Engineer: How does a small helical protein grip a surface that mixes greasy strand residues and an aromatic loop with polar and charged groups? The target is a FeoA-like domain protein of ferrous iron transport, from Comamonadaceae.

Target sequence: MLTNLNQATVRQWHRIAAHSAHHPRLLELGFLPLENVRVLQRSWFKTGALVVQVGDAVFGLRPDEAVQIEVHPHHEALAEPIAA

Starting minibinder: MSEEERELEELIEEETMLALVMLKVAEKLGLDYEDVIEMFIDGKGERLFYEIYVEILGRTEEDFRRAMRRGRRLLRRRR

Predicted structure:
């Protein structure tokens, strides 16, 4: 089921949708189509931001950035890539 | 940028850096991310957190102490 990163279940791996239309800056950070991604935590320091892992990198994203990134849950196999 | 916006940006960076360090600790010890959170809250493994935060990631000791103090205070409350 398609959702966005701002609504993704915390600590559950997701995959960025092939046709996600997020801002190019997020692409440059590594939020690429089909890449594995997960939210590590939300607002530990009361910032409102999401701390997100994409591949081996970690970024703080604001909600208005995270909502742009469309994702699919990895229900059957956590963190397993789909064969390219 | 206002002083409040600058302070918020610094807090976002601080929590992001702490999360990165916890992830690297989890990878190094073969633990789940959640286990490292509990280890951190319990005050365990401080040398390893320091090693990654300061020595590997190049942050200052002052930044480390601030992040440890704030992180433990806030994460213990949210348990």

Analyst: It has to cover the nonpolar patches while finding partners for any polar groups it buries. All structures and outcomes here are computed, and none comes from a binding measurement.

The binder's first helix initially lies across target strand residues Val51, Val58 and Phe59. Its second and fourth helices help surround the target loop bearing Trp44 and Phe45. Each variant changes the binder and is compared with the reference, the best design so far.

Engineer: What happens with Glu15→Leu in the first helix and Glu34→Gln in the second?

Analyst: Predicted affinity falls steeply, and the complex has no reliable placement. Glu15 hydrogen-bonds to the target's Thr47 and the backbone of Trp44 and Phe45, which leucine cannot do. That is a plausible cause, although Glu34, against target Arg11, changes too.

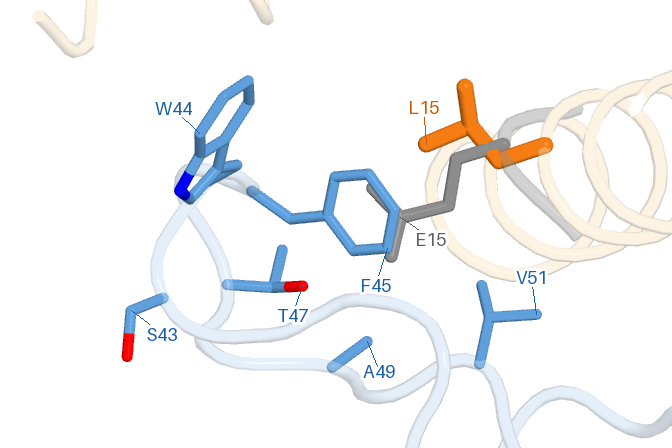
Glu15→Leu near target Trp44, Phe45 and Thr47, with the old side chain gray, the new one orange and target residues blue. In every panel, a dashed line is a polar contact in that particular model; only those that persist from model to model count as bonds in the text.

Engineer: How about Ile37→Phe in the second helix with Arg70→Leu in the fourth?

Analyst: This variant scores far below the reference and finds no convincing pose. Ile37 rests against the target's Trp44, and Arg70 against its Phe45. Both changes disturb the surroundings of that loop, and their effects cannot be separated.

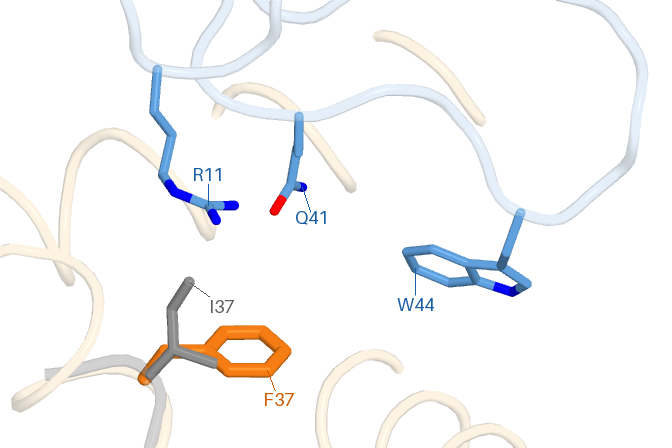
Ile37→Phe with target Arg11, Gln41 and Trp44.

Engineer: And Leu23→Arg alone, in the first helix?

Analyst: It is predicted to bind much worse. Leucine touches target Gln53, while arginine also reaches Val58 and Asp56, bonding to the latter's backbone. Elsewhere, binder Arg78 loses its hydrogen bond to the backbone of target Ser43. The contacts do not clearly explain so large a drop, though a charge beside nonpolar Val58 may be costly.

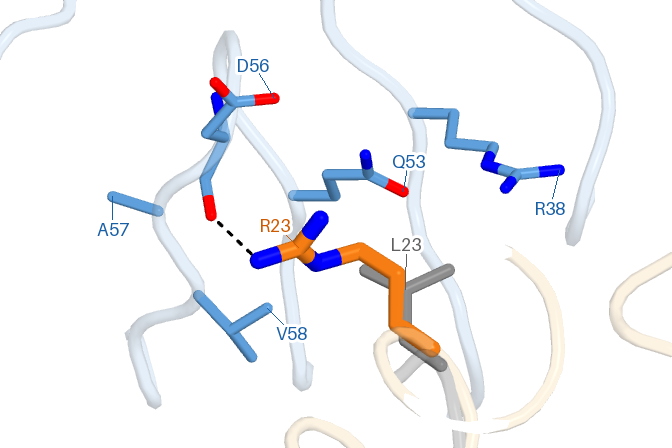
Leu23→Arg with target Gln53, Asp56 and Val58.

Engineer: What about Ile12→Phe with Thr16→Val, a turn apart on the first helix?

Analyst: Predicted affinity rises, and this becomes the reference. Ile12 meets the target's Thr47 and Ala49, whereas phenylalanine spreads over Ser43, Lys46, Ala49, Leu50 and Gly60. Valine keeps threonine's contacts with target Val58 and Phe59 and adds Val51.

The pose shifts, with binder Glu9 trading its salt bridge to target Arg62 for one to Lys46. A broad ring and the removal of a hydroxyl both seem suited to this greasy surface, but neither change can be credited alone.

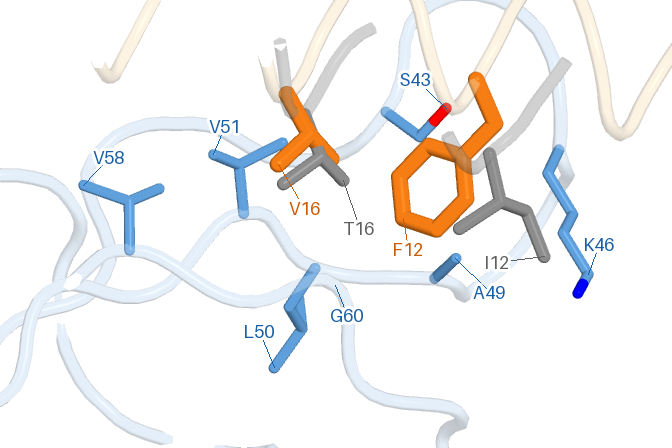
Ile12→Phe and Thr16→Val with target Ala49, Leu50, Val51 and Val58.

Engineer: With Phe12 and Val16 in place, what do Glu15→Phe, Leu20→Phe and Leu75→Lys do?

Analyst: The variant is predicted to bind far worse, with no dependable arrangement of the chains. In the shifted pose, Glu15 hydrogen-bonds to the target's Gln41, Ser43 and Trp44 backbone, and phenylalanine cannot replace those bonds. Leu20 covers target Val58 and Leu75 touches Trp44, so the added bulk and charge there could also contribute.

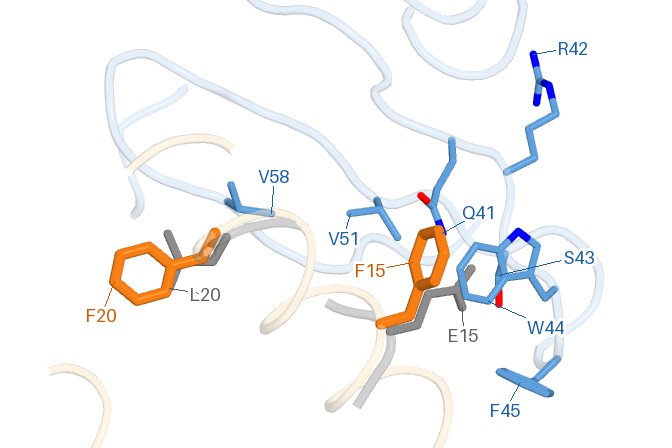
Glu15→Phe and Leu20→Phe, laid onto the earlier design's pose, with target Gln41, Ser43, Trp44 and Val58.

Engineer: Suppose Glu15→Gln comes with Tyr33→Leu and Ile37→Ala.

Analyst: That scores well below the reference. Glutamine still bonds to the target's Gln41 and loop backbone, but no longer to Ser43. In the second helix, Leu33 only grazes target Arg11 and Leu40, which tyrosine covers, and Ala37 gives up a faint contact with Arg11. Glu9 also loses its salt bridge. The missing charge at 15 and the thinner packing are both possible causes.

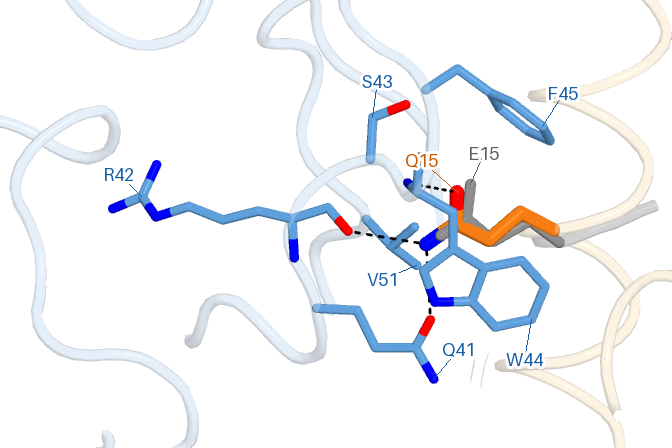
Glu15→Gln with target Gln41, Arg42, Ser43 and Trp44.

Engineer: What of Val16→His, plus Arg78→Phe near the binder's end?

Analyst: Predicted affinity drops sharply, and the docking becomes uncertain. Val16 sits against the target's Val51, Val58 and Phe59, while Arg78 only brushes Gln41 and Trp44. I suspect the larger, polar histidine fits poorly on that nonpolar patch, but the pair does not isolate it.

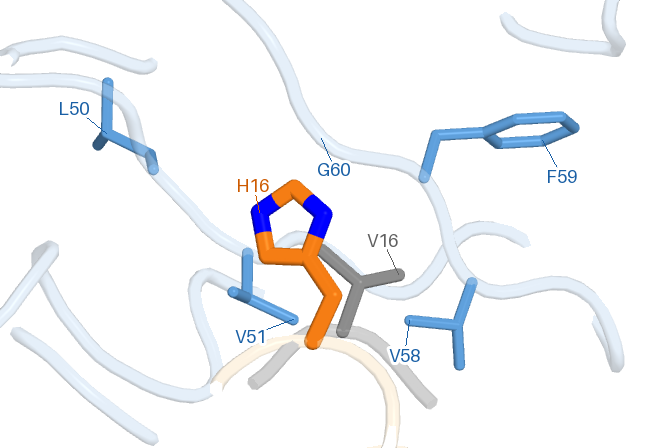
Val16→His with target Val51, Val58 and Phe59.

Engineer: How does Leu11→Asn in the first helix fare with Glu34→Gln?

Analyst: It scores below the reference. Asn11 still touches target Phe45, and Gln34 leans on target Arg11 more than glutamate does, so lost contacts are not the explanation. An amide may cover an aromatic ring less well than leucine, or removing a negative charge near arginine may hurt.

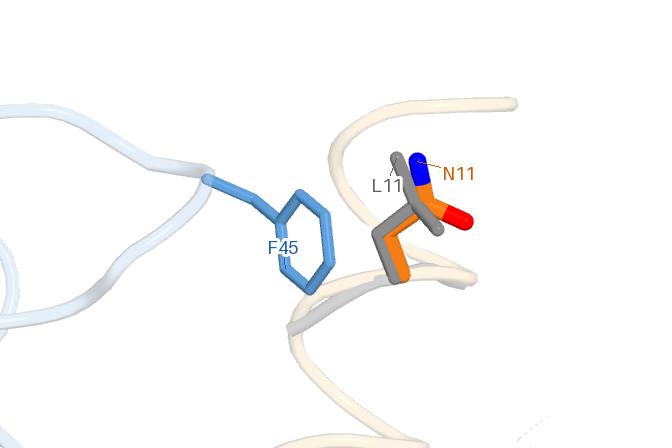
Leu11→Asn beside target Phe45.

Engineer: What does Glu15→His do by itself?

Analyst: Predicted affinity falls a long way, and no trustworthy pose emerges. This time the loss belongs to position 15 alone. Histidine can form hydrogen bonds, but its rigid, mostly neutral ring probably cannot match the carboxylate's fit to the target's Gln41, Ser43 and Trp44 backbone.

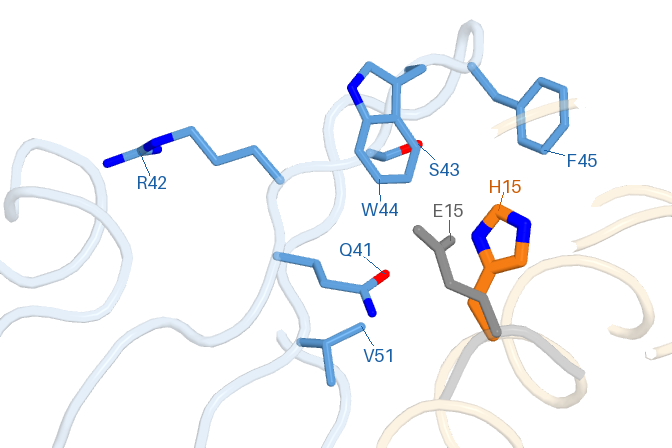
Glu15→His with target Gln41, Ser43 and Trp44.

Engineer: And Leu74→Lys, in the fourth helix?

Analyst: It is predicted to bind better, so Lys74 joins the reference. Both side chains lie against the target's Trp44 and Phe45. Lysine's carbon chain may preserve the packing while its charged tip faces water or interacts with a ring, though the contacts do not settle this. Binder Phe12 also gains target Val51, while it and Glu9 let go of Lys46. That salt bridge therefore looks dispensable.

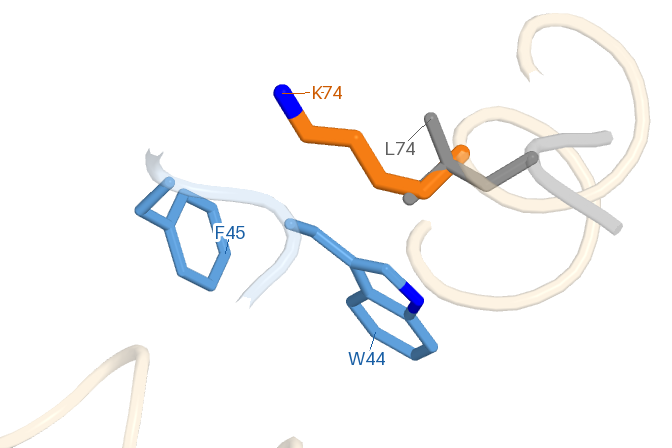
Leu74→Lys with target Trp44 and Phe45.

Engineer: From there, what about Met22→Tyr in the first helix with Glu34→Asp?

Analyst: Predicted affinity falls. Neither residue at 22 holds a steady contact with the target. Asp34 keeps the salt bridge that Glu34 now makes with target Arg11, but loses the packing against it. Binder Phe12 and Glu15 both leave target Val51 as the Lys46 contacts return. Poorer coverage of Val51 may matter, but either change could be behind it.

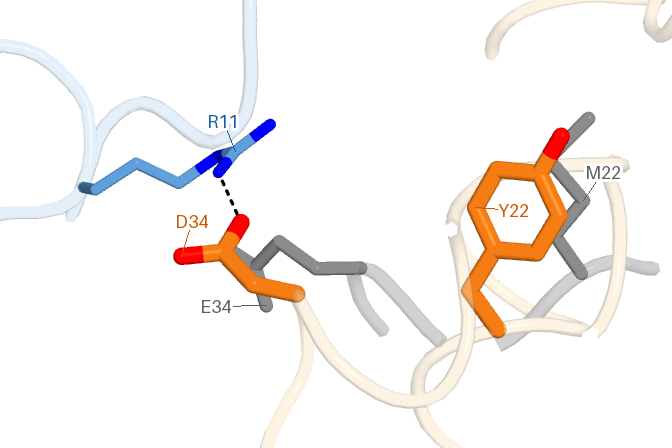
Glu34→Asp and Met22→Tyr, with target Arg11 shown.

Engineer: What is the effect of Leu20→Asp with Arg70→Gly?

Analyst: The pair scores far below the reference. Asp20 still meets target Val58, but puts a carboxylate on a nonpolar surface, not far from target Asp56. Gly70 abandons the contact with target Phe45, and glycine tends to loosen helices. Either could account for the fall.

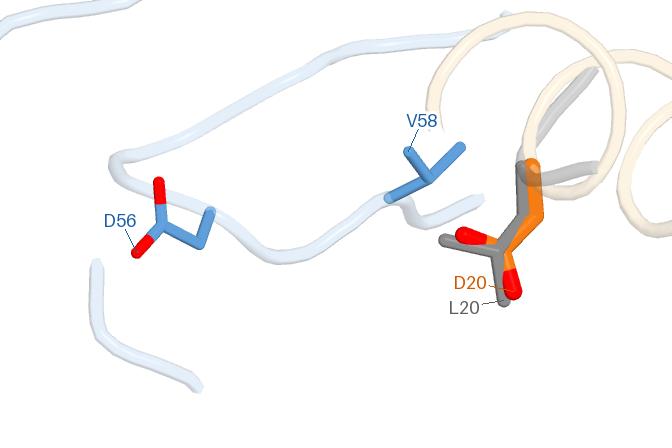
Leu20→Asp with target Asp56 and Val58.

Engineer: How does Glu15→Ile do on its own?

Analyst: It is predicted to bind much worse, and the binder has no well-defined position. Isoleucine offers a greasy surface to the target's Val51 and aromatic loop, but nothing to Gln41, Ser43 or the Trp44 backbone. Together with the histidine result, this suggests the spot needs hydrogen-bond acceptors in a particular geometry.

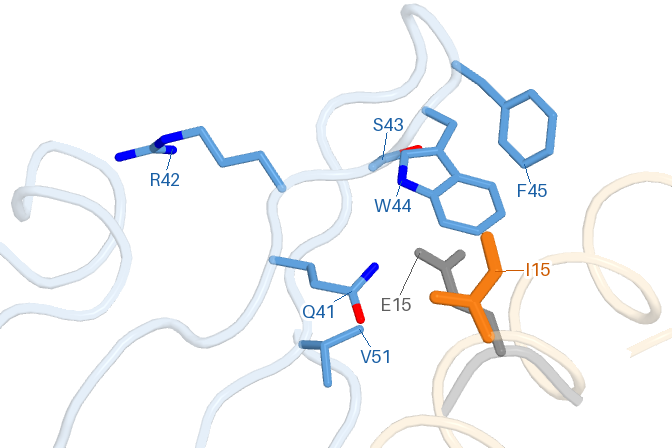
Glu15→Ile with target Gln41, Ser43, Trp44 and Val51.

Engineer: What about Leu23→Met, Glu34→Asp and Met68→Val together?

Analyst: This scores above the reference and replaces it, so all three carry forward. Met23 extends leucine's contact with target Gln53 to Asp56 and Val58, and binder Lys24 gains a hydrogen bond to the Asp56 backbone. Asp34 keeps the bridge to target Arg11. Position 68, in the fourth helix, has no lasting target contact before or after.

Methionine reaches the same residues as arginine does in the earlier variant, but without a charge, which may suit this edge better. Still, no change is isolated, and Asp34 also appears in a variant that scores lower.

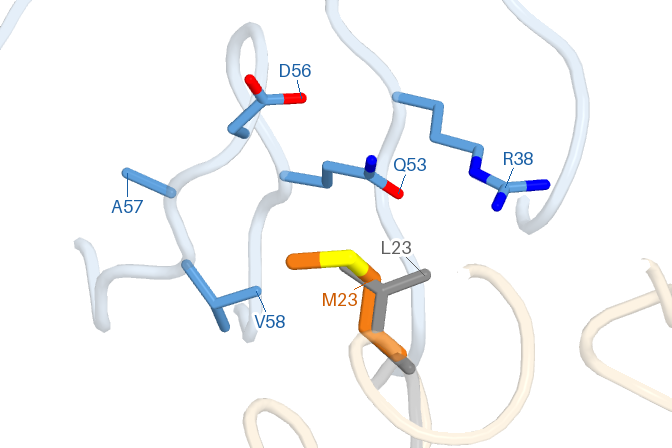
Leu23→Met with target Gln53, Asp56 and Val58.

Engineer: What happens with Glu15→Ser, Asp34→Ser and Lys74→His?

Analyst: Predicted affinity falls heavily, leaving no credible pose. Serine is probably too short to span the bonds Glu15 makes to the target loop, and at 34 it cannot form a salt bridge with target Arg11. Histidine also replaces the lysine lying against target Trp44 and Phe45. The first change alone might suffice, given the other results at 15.

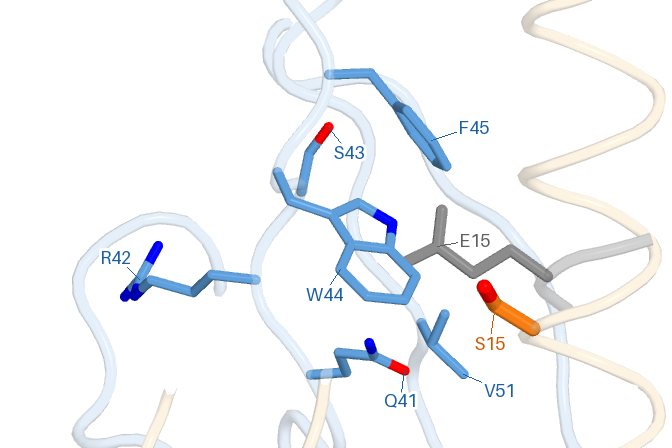
Glu15→Ser with target Gln41, Ser43 and Trp44.

Engineer: And Ala19→Leu, Leu20→Phe and Tyr33→Glu?

Analyst: The variant scores far below the reference, and its placement is unresolved. Ala19 lightly touches the target's Leu40, Val51 and Val58, and Leu20 rests on Val58, so enlarging both could push the first helix away. Glutamate also removes the ring that covers target Arg11 and Leu40. The blame cannot be divided among them.

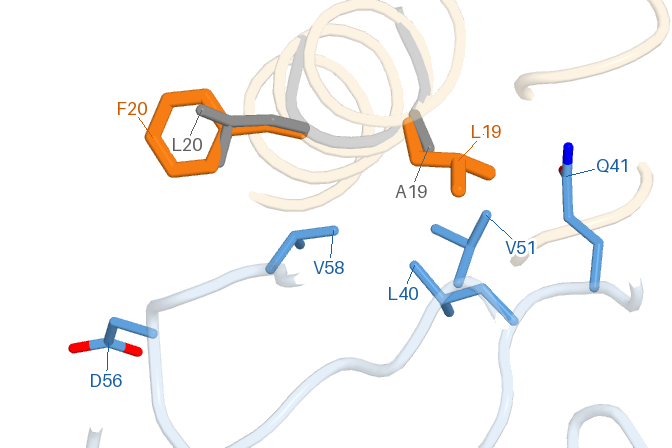
Ala19→Leu and Leu20→Phe, laid onto the earlier design's pose, with target Leu40, Val51 and Val58.

Engineer: What does Leu18→Phe do in the first helix?

Analyst: It is predicted to bind far worse. Phenylalanine makes firmer contact with target Trp44 than leucine does, and binder Glu15 picks up Phe45. However, binder Lys74 loses target Phe45, and Lys24 loses its bond to the Asp56 backbone. The ring may win its local contact by unsettling the wider fit.

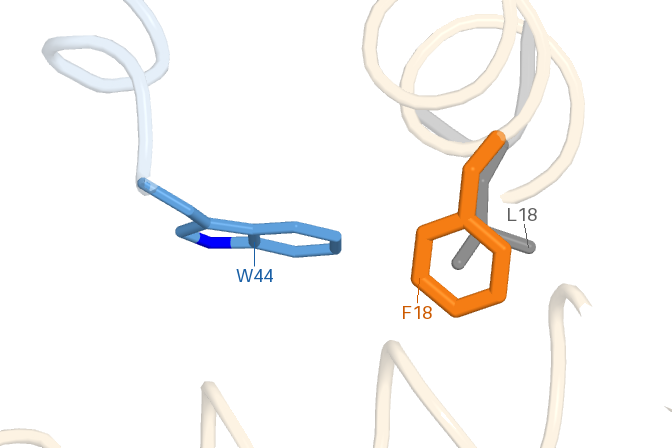
Leu18→Phe beside target Trp44.

Engineer: Which design comes out best overall?

Analyst: The one carrying Ile12→Phe, Thr16→Val, Leu23→Met, Glu34→Asp, Met68→Val and Leu74→Lys. It is predicted to bind far better than the start, with a confidently modelled interface.

Final sequence: MSEEERELEELFEEEVMLALVMMKVAEKLGLDYDDVIEMFIDGKGERLFYEIYVEILGRTEEDFRRAVRRGRRKLRRRR

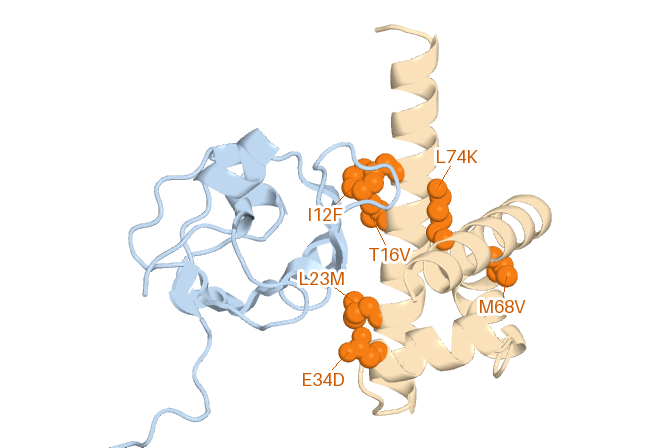
The final complex, with the target pale blue, the binder pale orange and side chains that differ from the start as orange spheres.

Engineer: So what does this target want from a binder?

Analyst: The predictions favor a glutamate at binder position 15, bonded to the target's Gln41, Ser43 and Trp44 backbone. Every variant replacing it scores far lower, including two single changes.

Around that anchor, they favor nonpolar coverage of the target's strands: an aromatic ring at 12 over Ala49, Leu50 and Val51, a compact valine at 16 against Phe59, leucine at 20 on Val58, and a flexible, uncharged chain at 23. These preferences rest mostly on combined changes.

The target's Trp44 and Phe45 are flanked by binder Leu11, Arg70, Lys74 and Leu75, with lysine specifically favored over leucine at 74. Binder Tyr33 and an acid at 34 attend to target Arg11.

The predictions argue against arginine at 23 and phenylalanine at 18, even though both add local contacts. More tentatively, they discourage extra bulk at 19 and 20, and bulky polar or charged groups on the target's greasy strand patch.